# Fitting a nanobody to the helices of YdiV

A methionine sits on one helix of YdiV, the anti-FlhC(2)FlhD(4) factor of Enterobacteriaceae, offering a greasy spot in a site full of charges. Our starting design, a 118-residue nanobody, gathers hydrophobic side chains around it.

Target sequence: MDSDFVSADRLMRALSNGEFEPYLQPVVSASDLTVSGAELLVRWHMPAGEIIPPAYFINRVESAGLLLPVTEKILNRAVAGLSEVKAMLPRGFRLAVNVTPALLAEREFTQMCLALAGHDSIHLALELTEQQPWLR

Starting nanobody: EVQLVESGGGLVQAGGSLRLSCAASGFTVSNYFMGWYRQAPGKQRVVVASITRFGRTLYPDSVKGRFTISRDNAKNTVYLQMNSLKPEDTAVYYCAKEPLKPGGKNHWGQGTQVTVSS

Predicted complex (target, then binder):
């Protein structure tokens, strides 16, 4: 029997195996056409090589109670990657993260954001949305 | 050098309990997602418990309510308390340090055998 349903157990395995990867979409300043920051996105890298955008999985991540740990891992991995190239980042580089009110209510998430706000090369920008996070 | 040493496995009757320990060195366990995985013969290694940097715990449905992951930061050690054990819990259990970097891989211990007899 084959099922199209992605189980909570499969999602937990994906999280634990690092299958959810951060992606950065550059943001360009209209005034001088230079990169000023990036928007943080997520993609699911399946073992068979497919790269799945969040519209196909994010509702199930949320229903499985995994939204906060996925968000935490993706954000920390993005900042770790950017830190490796910090000398190449423009001053005031903005990392934009789309968040919902439900995520802002989570103490673990806000503590993580505050810890990251002290980063001297990256300015974390939280962009509030009423849609589910990571839809793009 | 990152090292993870599992202990506490053994033979136990169904319905019994075991507590696994994972002594870590070369890194601080509270800075990483840590996990317990198991691998039965002929099967893939699968996660059975995770603990986030802030202490939130996650379990698959097959063990939820029976297994508890915890950590002792002073001892740099992660634990797995396994209660109400079933024969299908028989496996080699591995501790893992999950990576922070994109594309990184888990660091694994050597594993400890848990055998649950009916």
């Amino acid at each position: 029997m084959d099922s199209d349903f992605v189980s909570a157990d499969r999602l937990m395995r994906a999280l634990s195996n690092g299958e959810f990867e951060p992606y950065l979409q550059p943001v360009v300043s209209a005034s001088d056409l230079t990169v000023s920051g990036a928007e943080l996105l997520v993609r699911w890298h399946m073992p068979a090589g497919e790269i799945i955008p969040p519209a196909y999985f994010i509702n199930r991540v949320e229903s499985a109670g995994l939204l906060l740990p996925v968000t935490e891992k993706i954000l920390n991995r993005a900042v770790a990657g950017l830190s490796e190239v910090k000398a190449m980042l423009p001053r005031g580089f903005r990392l934009a993260v789309n968040v919902t009110p439900a995520l802002l209510a989570e103490r673990e998430f806000t503590q993580m954001c505050l810890a990251l706000a002290g980063h001297d090369s990256i300015h974390l920008a939280l962009e509030l949305t009423e849609q589910q996070p990571w839809l793009r | 050098e990152v090292q993870l040493v599992e202990s506490g496995g053994g033979l136990v009757q169904a319905g019994g309990s075991l507590r696994l320990s994972c002594a870590a060195s070369g890194f601080t366990v509270s800075n990483y997602f840590m996990g317990w995985y198991r691998q039965a013969p002929g099967k893939q290694r699968v996660v059975v418990a995770s603990i986030t940097r802030f202490g939130r715990t996650l379990y698959p449905d097959s063990v939820k309510g029976r297994f508890t992951i915890s950590r002792d930061n002073a001892k740099n050690t992660v634990y797995l308390q396994m209660n109400s054990l079933k024969p299908e819990d028989t496996a080699v259990y591995y501790c893992a340090k999950e990576p922070l970097k994109p594309g990184g891989k888990n660091h694994w211990g050597q594993g400890t055998q848990v055998t649950v007899s009916s």

Numbering is sequential along each chain, not an antibody scheme. All structures and binding outcomes here are computed predictions, not laboratory measurements.

That methionine, M12, meets the binder's V47, L58 and P60. Nearby, the binder's CDR1 and CDR2 loops lie over the target's E72, K73 and E108, while CDR3 reaches toward R77 and E84. Each mutant is made from the best design so far, called the parent.

## 1. F54G and L58M

Versus the parent, the F54G/L58M mutant is predicted to be the weaker binder. In the parent's CDR2, F54 rests against the target's E72, E108, Q111 and M112, and L58 against M12, L66 and P69. The mutant cannot be placed reliably, and the effects of its two mutations cannot be separated. Neither is kept.

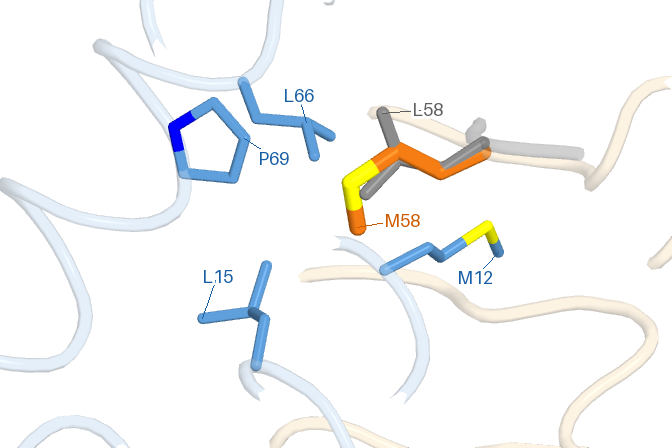
L58M beside the target's M12, L15, L66 and P69, with the old side chain gray, the new one orange and target residues blue. Only one of the repeated predictions is pictured each time, with dashes for its possible hydrogen bonds; the text counts only contacts that most of the models share.

## 2. E98D

Against the parent, E98D wins on predicted binding by a wide margin. In CDR3, E98 touches the target's S16 and forms a salt bridge with K73. Aspartate, one carbon shorter, lies against K73 and bridges to both K73 and R77, probably because its charge sits better between them.

Elsewhere, the binder's F33 and P102 pick up the target's L15 and G81, respectively, and a backbone hydrogen bond to R77 passes from the binder's K101 to P99. This mutant becomes the parent.

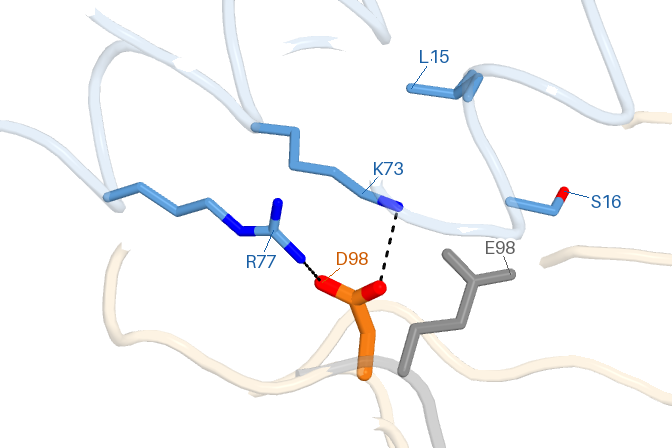
E98D with the target's L15, S16, K73 and R77.

## 3. L100G

Modelled with the target, the L100G mutant seems a weaker binder. This CDR3 position only grazes the target with either residue, so the cost may be indirect. The binder's R56 loses its salt bridge to E106, L58 leaves P69, and K101 stops packing against E84. New contacts from the binder's F33 to S16 and P99 to K73 apparently fail to compensate, and the parent stays.

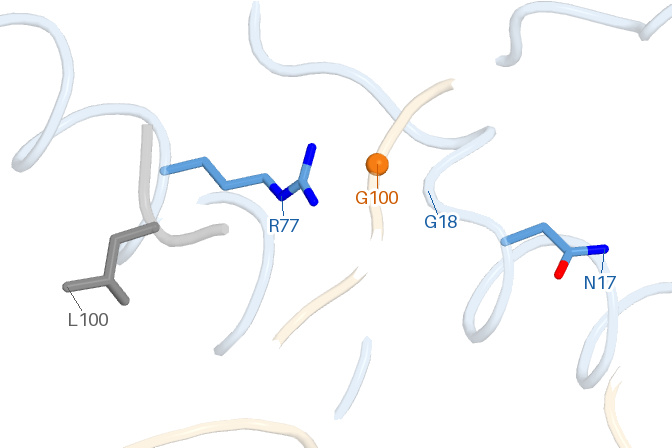
L100G near the target's N17, G18 and R77, with the old binder laid onto the new pose.

## 4. D98Y

With D98Y in place, the nanobody is expected to bind far more loosely. Tyrosine removes the charge that pairs with the target's K73 and R77 and adds a bulky ring. Either could be responsible, since no dependable pose emerges. D98 stays.

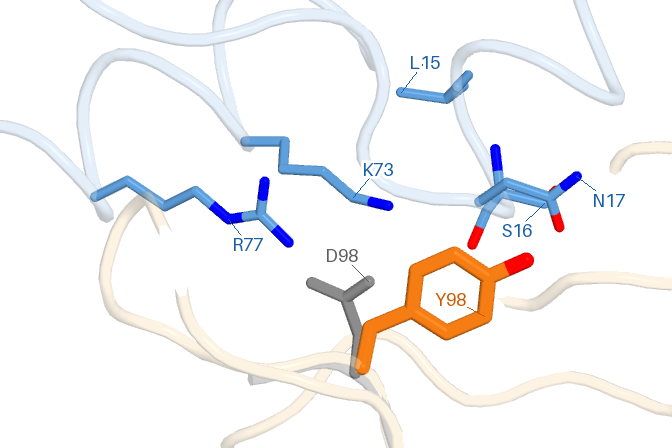
D98Y laid onto the parent's pose, near the target's S16, K73 and R77.

## 5. F33M

Compared with the parent, F33M is predicted to be much the weaker binder. In CDR1, F33 packs against the target's L15 and K73. A flexible methionine may be a poor substitute for a flat ring there, though the mutant's placement is too uncertain to confirm this.

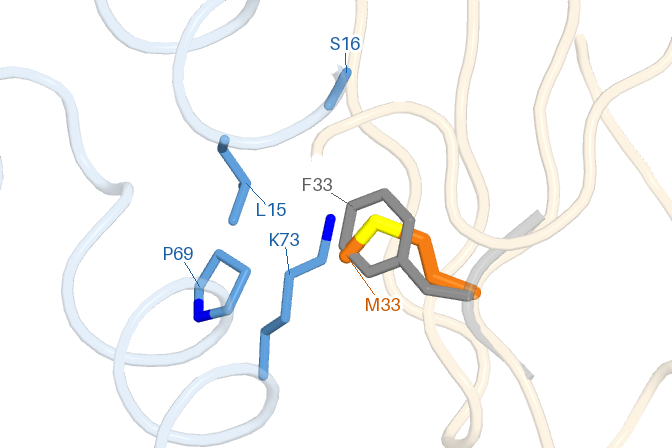
F33M laid onto the parent's pose, beside the target's L15, S16, P69 and K73.

## 6. F33Y and R56Q

Against the same parent, F33Y with R56Q loses heavily on computed binding. The first mutation adds a hydroxyl to the ring beside the target's L15 and K73. The second removes the CDR2 charge that pairs with the target's E106 and E108. Both are plausible costs, but they come together and yield no trustworthy pose, so neither can be singled out.

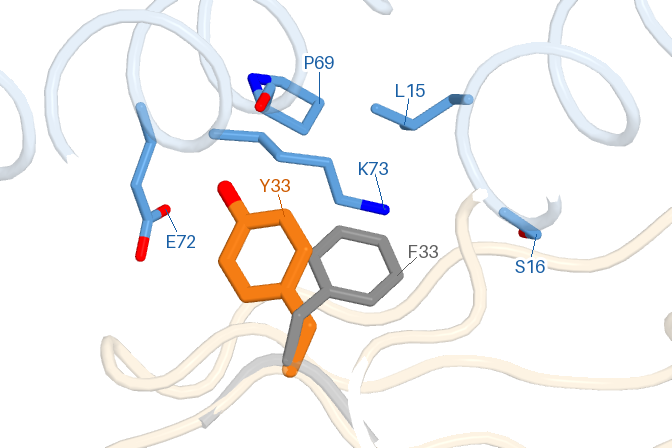
F33Y laid onto the parent's pose, near the target's L15, P69, E72 and K73.

## 7. D98L

The modelled D98L mutant appears to be a far weaker binder than the parent. Leucine branches much as aspartate does, but cannot form salt bridges with the target's K73 and R77. Its contacts are unresolved, yet together with the tyrosine result it suggests that negative charge matters here.

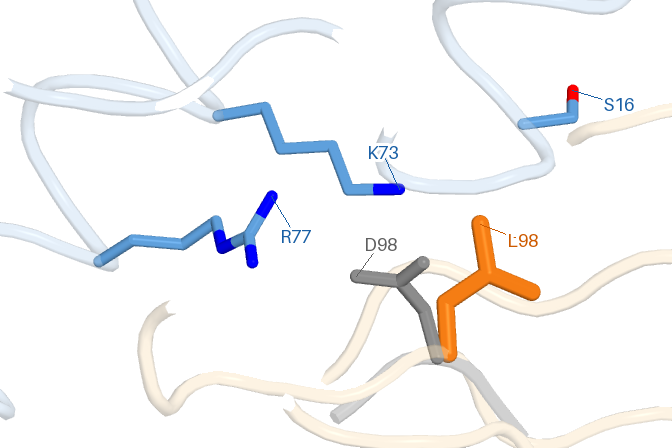
D98L with the target's S16, K73 and R77.

## 8. F33Q

Once F33Q is introduced, predicted binding becomes much looser. A polar amide replaces the ring that meets the target's L15 and K73, and no convincing complex results. As with methionine, losing a broad hydrophobic face is the likely problem. F33 stays.

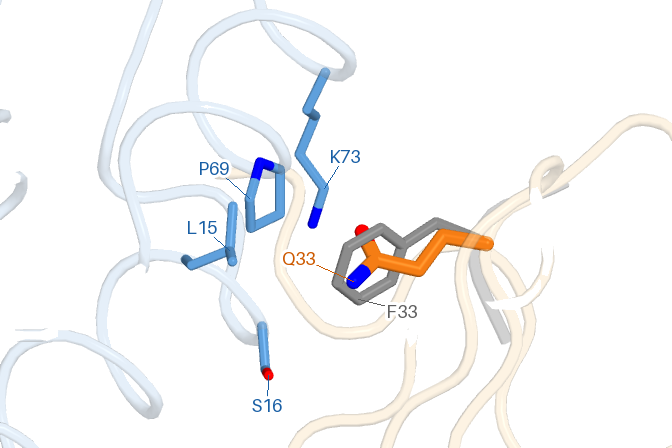
F33Q laid onto the parent's pose, beside the target's L15, S16, P69 and K73.

## 9. F54D

Versus the parent, F54D is computed to be by far the weaker binder. The binder's F54 lies against the target's E72 and E108, so aspartate would put a negative charge beside two others. Repulsion is a reasonable inference, although there is no reliable pose to inspect. The parent still carries only E98D.

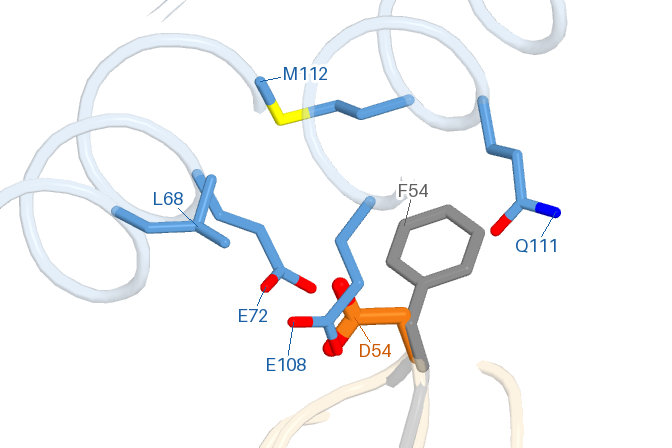
F54D laid onto the parent's pose, among the target's L68, E72, E108, Q111 and M112.

## 10. F54S and K101F

Against the parent, F54S with K101F wins on predicted binding. The binder's S54 gives up the ring's contacts with Q111 and M112, but hydrogen-bonds to the target's E72 and E108, with a backbone bond to E72 as well. A small, neutral hydroxyl is a natural partner for carboxylates.

In CDR3, F101 trades lysine's salt bridge with the target's E84 for packing across A80 and E84. The binder's F33 also gains E72, while R56 loses its bridge to E106 and P102 leaves G81. Either mutation could drive the improvement, and both carry forward.

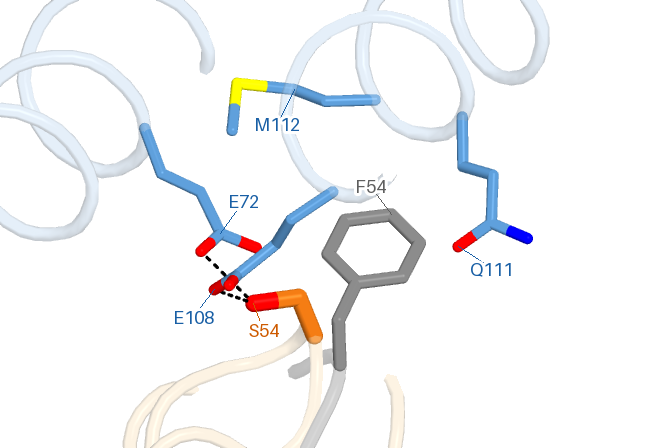
F54S with the target's E72, E108, Q111 and M112.

## 11. L58V

Modelled in complex, L58V looks far weaker than its new parent. The binder's L58 reaches the target's hydrophobic patch of M12, L66 and P69. Valine is also greasy, but shorter and branched nearer the backbone, so it may fail to fill that space. The mutant finds no clear pose and is dropped.

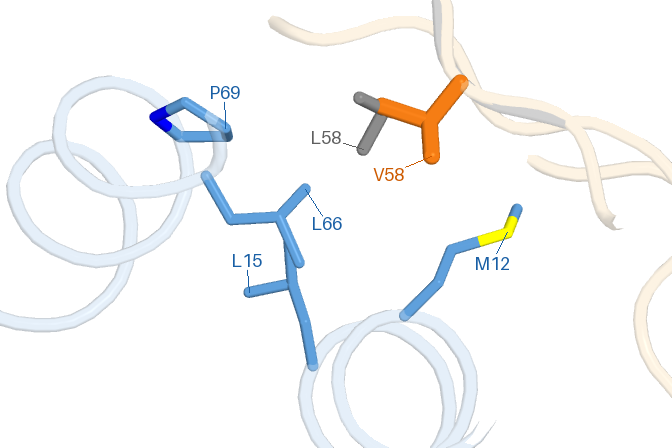
L58V laid onto the parent's pose, beside the target's M12, L15, L66 and P69.

## 12. R56K

With R56K, the nanobody is predicted to bind more loosely than the parent. Arginine touches the target's P69 and E108 and forms a salt bridge with the latter. Lysine keeps only P69. The charge is unchanged, so arginine's reach and broad, hydrogen-bonding tip probably make the difference. R56 stays.

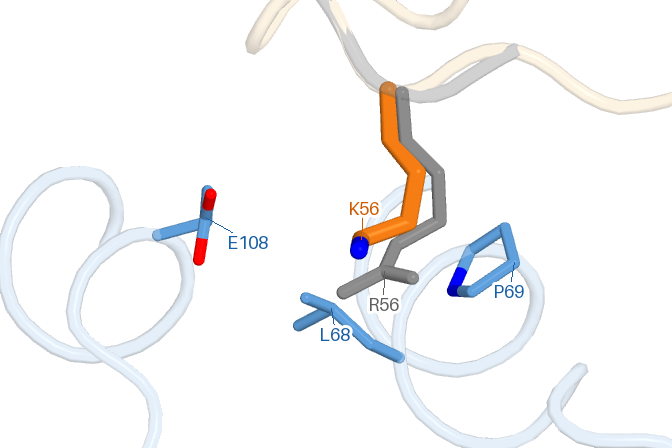
R56K with the target's L68, P69 and E108.

## 13. P99S and G103S

Against the parent, P99S with G103S loses badly on modelled binding. In CDR3, P99 only brushes the target's R77, while G103 makes a backbone hydrogen bond to E21. Proline restricts a backbone and glycine permits unusual turns, so either serine might reshape the loop. Without a credible pose, the cause remains open, and neither is kept.

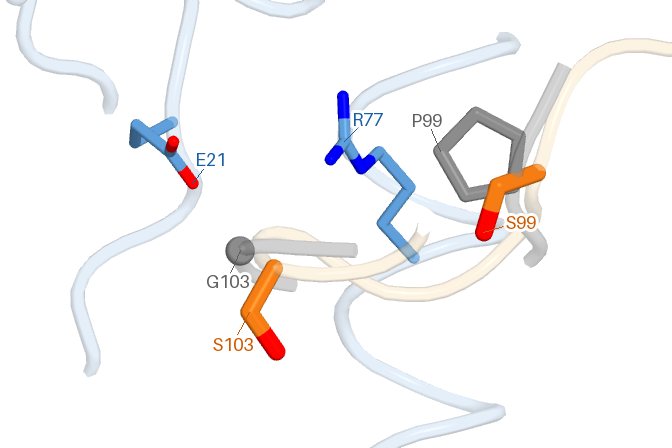
P99S and G103S with the target's E21 and R77.

## 14. L100G

Modelled on the current parent, the L100G mutant seems a stronger binder. L100 now rests on the target's A80, whereas glycine merely skims N76, R77 and A80. The gains lie elsewhere: the binder's framework residue Y37 hydrogen-bonds to N17, and P102 regains G81.

The same mutation was unfavorable before F54S and K101F arrived. Perhaps glycine's flexibility helps the loop settle only with phenylalanine next door, though the contacts do not establish that. This mutant becomes the parent.

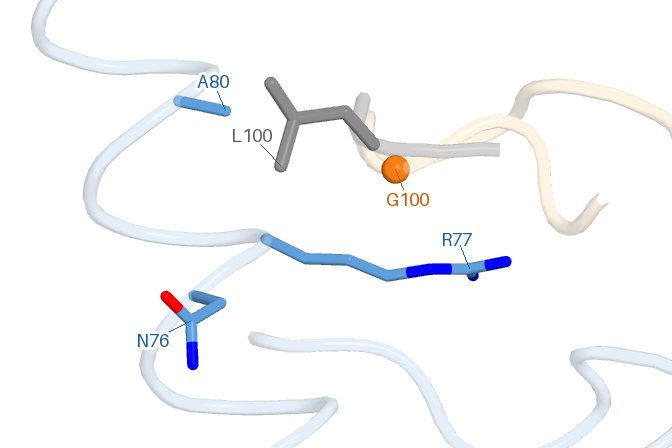
L100G with the target's N76, R77 and A80.

## 15. D98E

Versus the parent, D98E is predicted to be a much weaker binder. Restoring the original glutamate keeps the charge, but this time leaves the complex poorly defined. In the starting design it bridges only to the target's K73, whereas aspartate engages R77 too, so length again appears to matter. D98 stays.

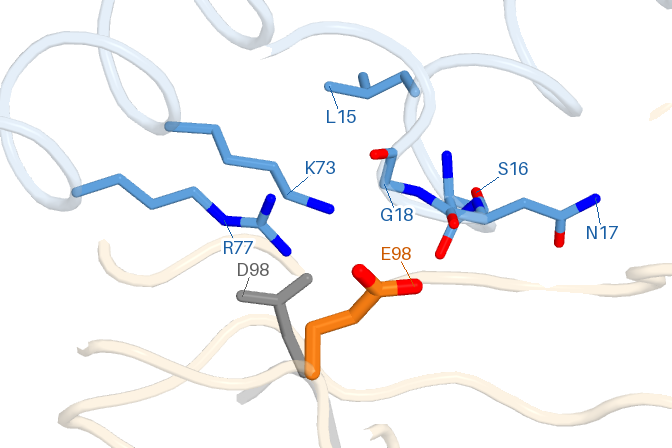
D98E laid onto the parent's pose, near the target's S16, N17, K73 and R77.

## 16. S54T

Against the parent, S54T roughly ties on predicted binding. Threonine retains the backbone hydrogen bond to the target's E72, along with the hydrogen bond and packing at E108. The other bond to E72 goes, while the binder's R56 gains contact with L68. The extra methyl seems tolerated without clear benefit, so S54 stays.

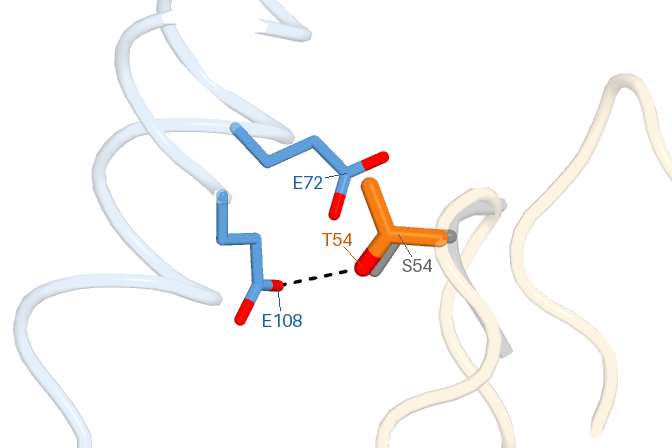
S54T with the target's E72 and E108.

## What YdiV wants from a binder

The best design is mutant 14, carrying F54S, E98D, L100G and K101F. Its interface is confidently modelled, and it is predicted to bind far better than the starting nanobody.

Final sequence: EVQLVESGGGLVQAGGSLRLSCAASGFTVSNYFMGWYRQAPGKQRVVVASITRSGRTLYPDSVKGRFTISRDNAKNTVYLQMNSLKPEDTAVYYCAKDPGFPGGKNHWGQGTQVTVSS

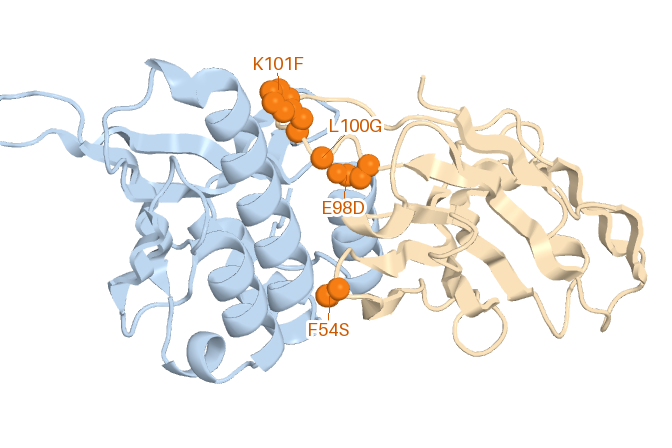
The final complex, with the target pale blue, the binder pale orange and the side chains changed from the start as orange spheres.

The predictions favor charges of a particular shape: a short aspartate at binder position 98 for the target's K73 and R77, and arginine at 56 for E108. They also favor closely fitted hydrophobic residues, with phenylalanine at 33 against the target's L15, P69, E72 and K73, and leucine at 58 on M12, L66 and P69.

At binder position 54, serine or threonine suits the target's E72 and E108, although both appear only alongside F101, which covers the target's A80, G81 and E84. Glycine at 100 helps only after F54S and K101F, so a rejected mutation can deserve another look when its surroundings change.

The predictions argue against an acid at 54, a neutral or longer side chain at 98, and methionine or glutamine at 33. They also disfavor replacing P99 and G103 together with serine. Even swaps that look conservative, such as L58V and R56K, are expected to weaken binding on this surface.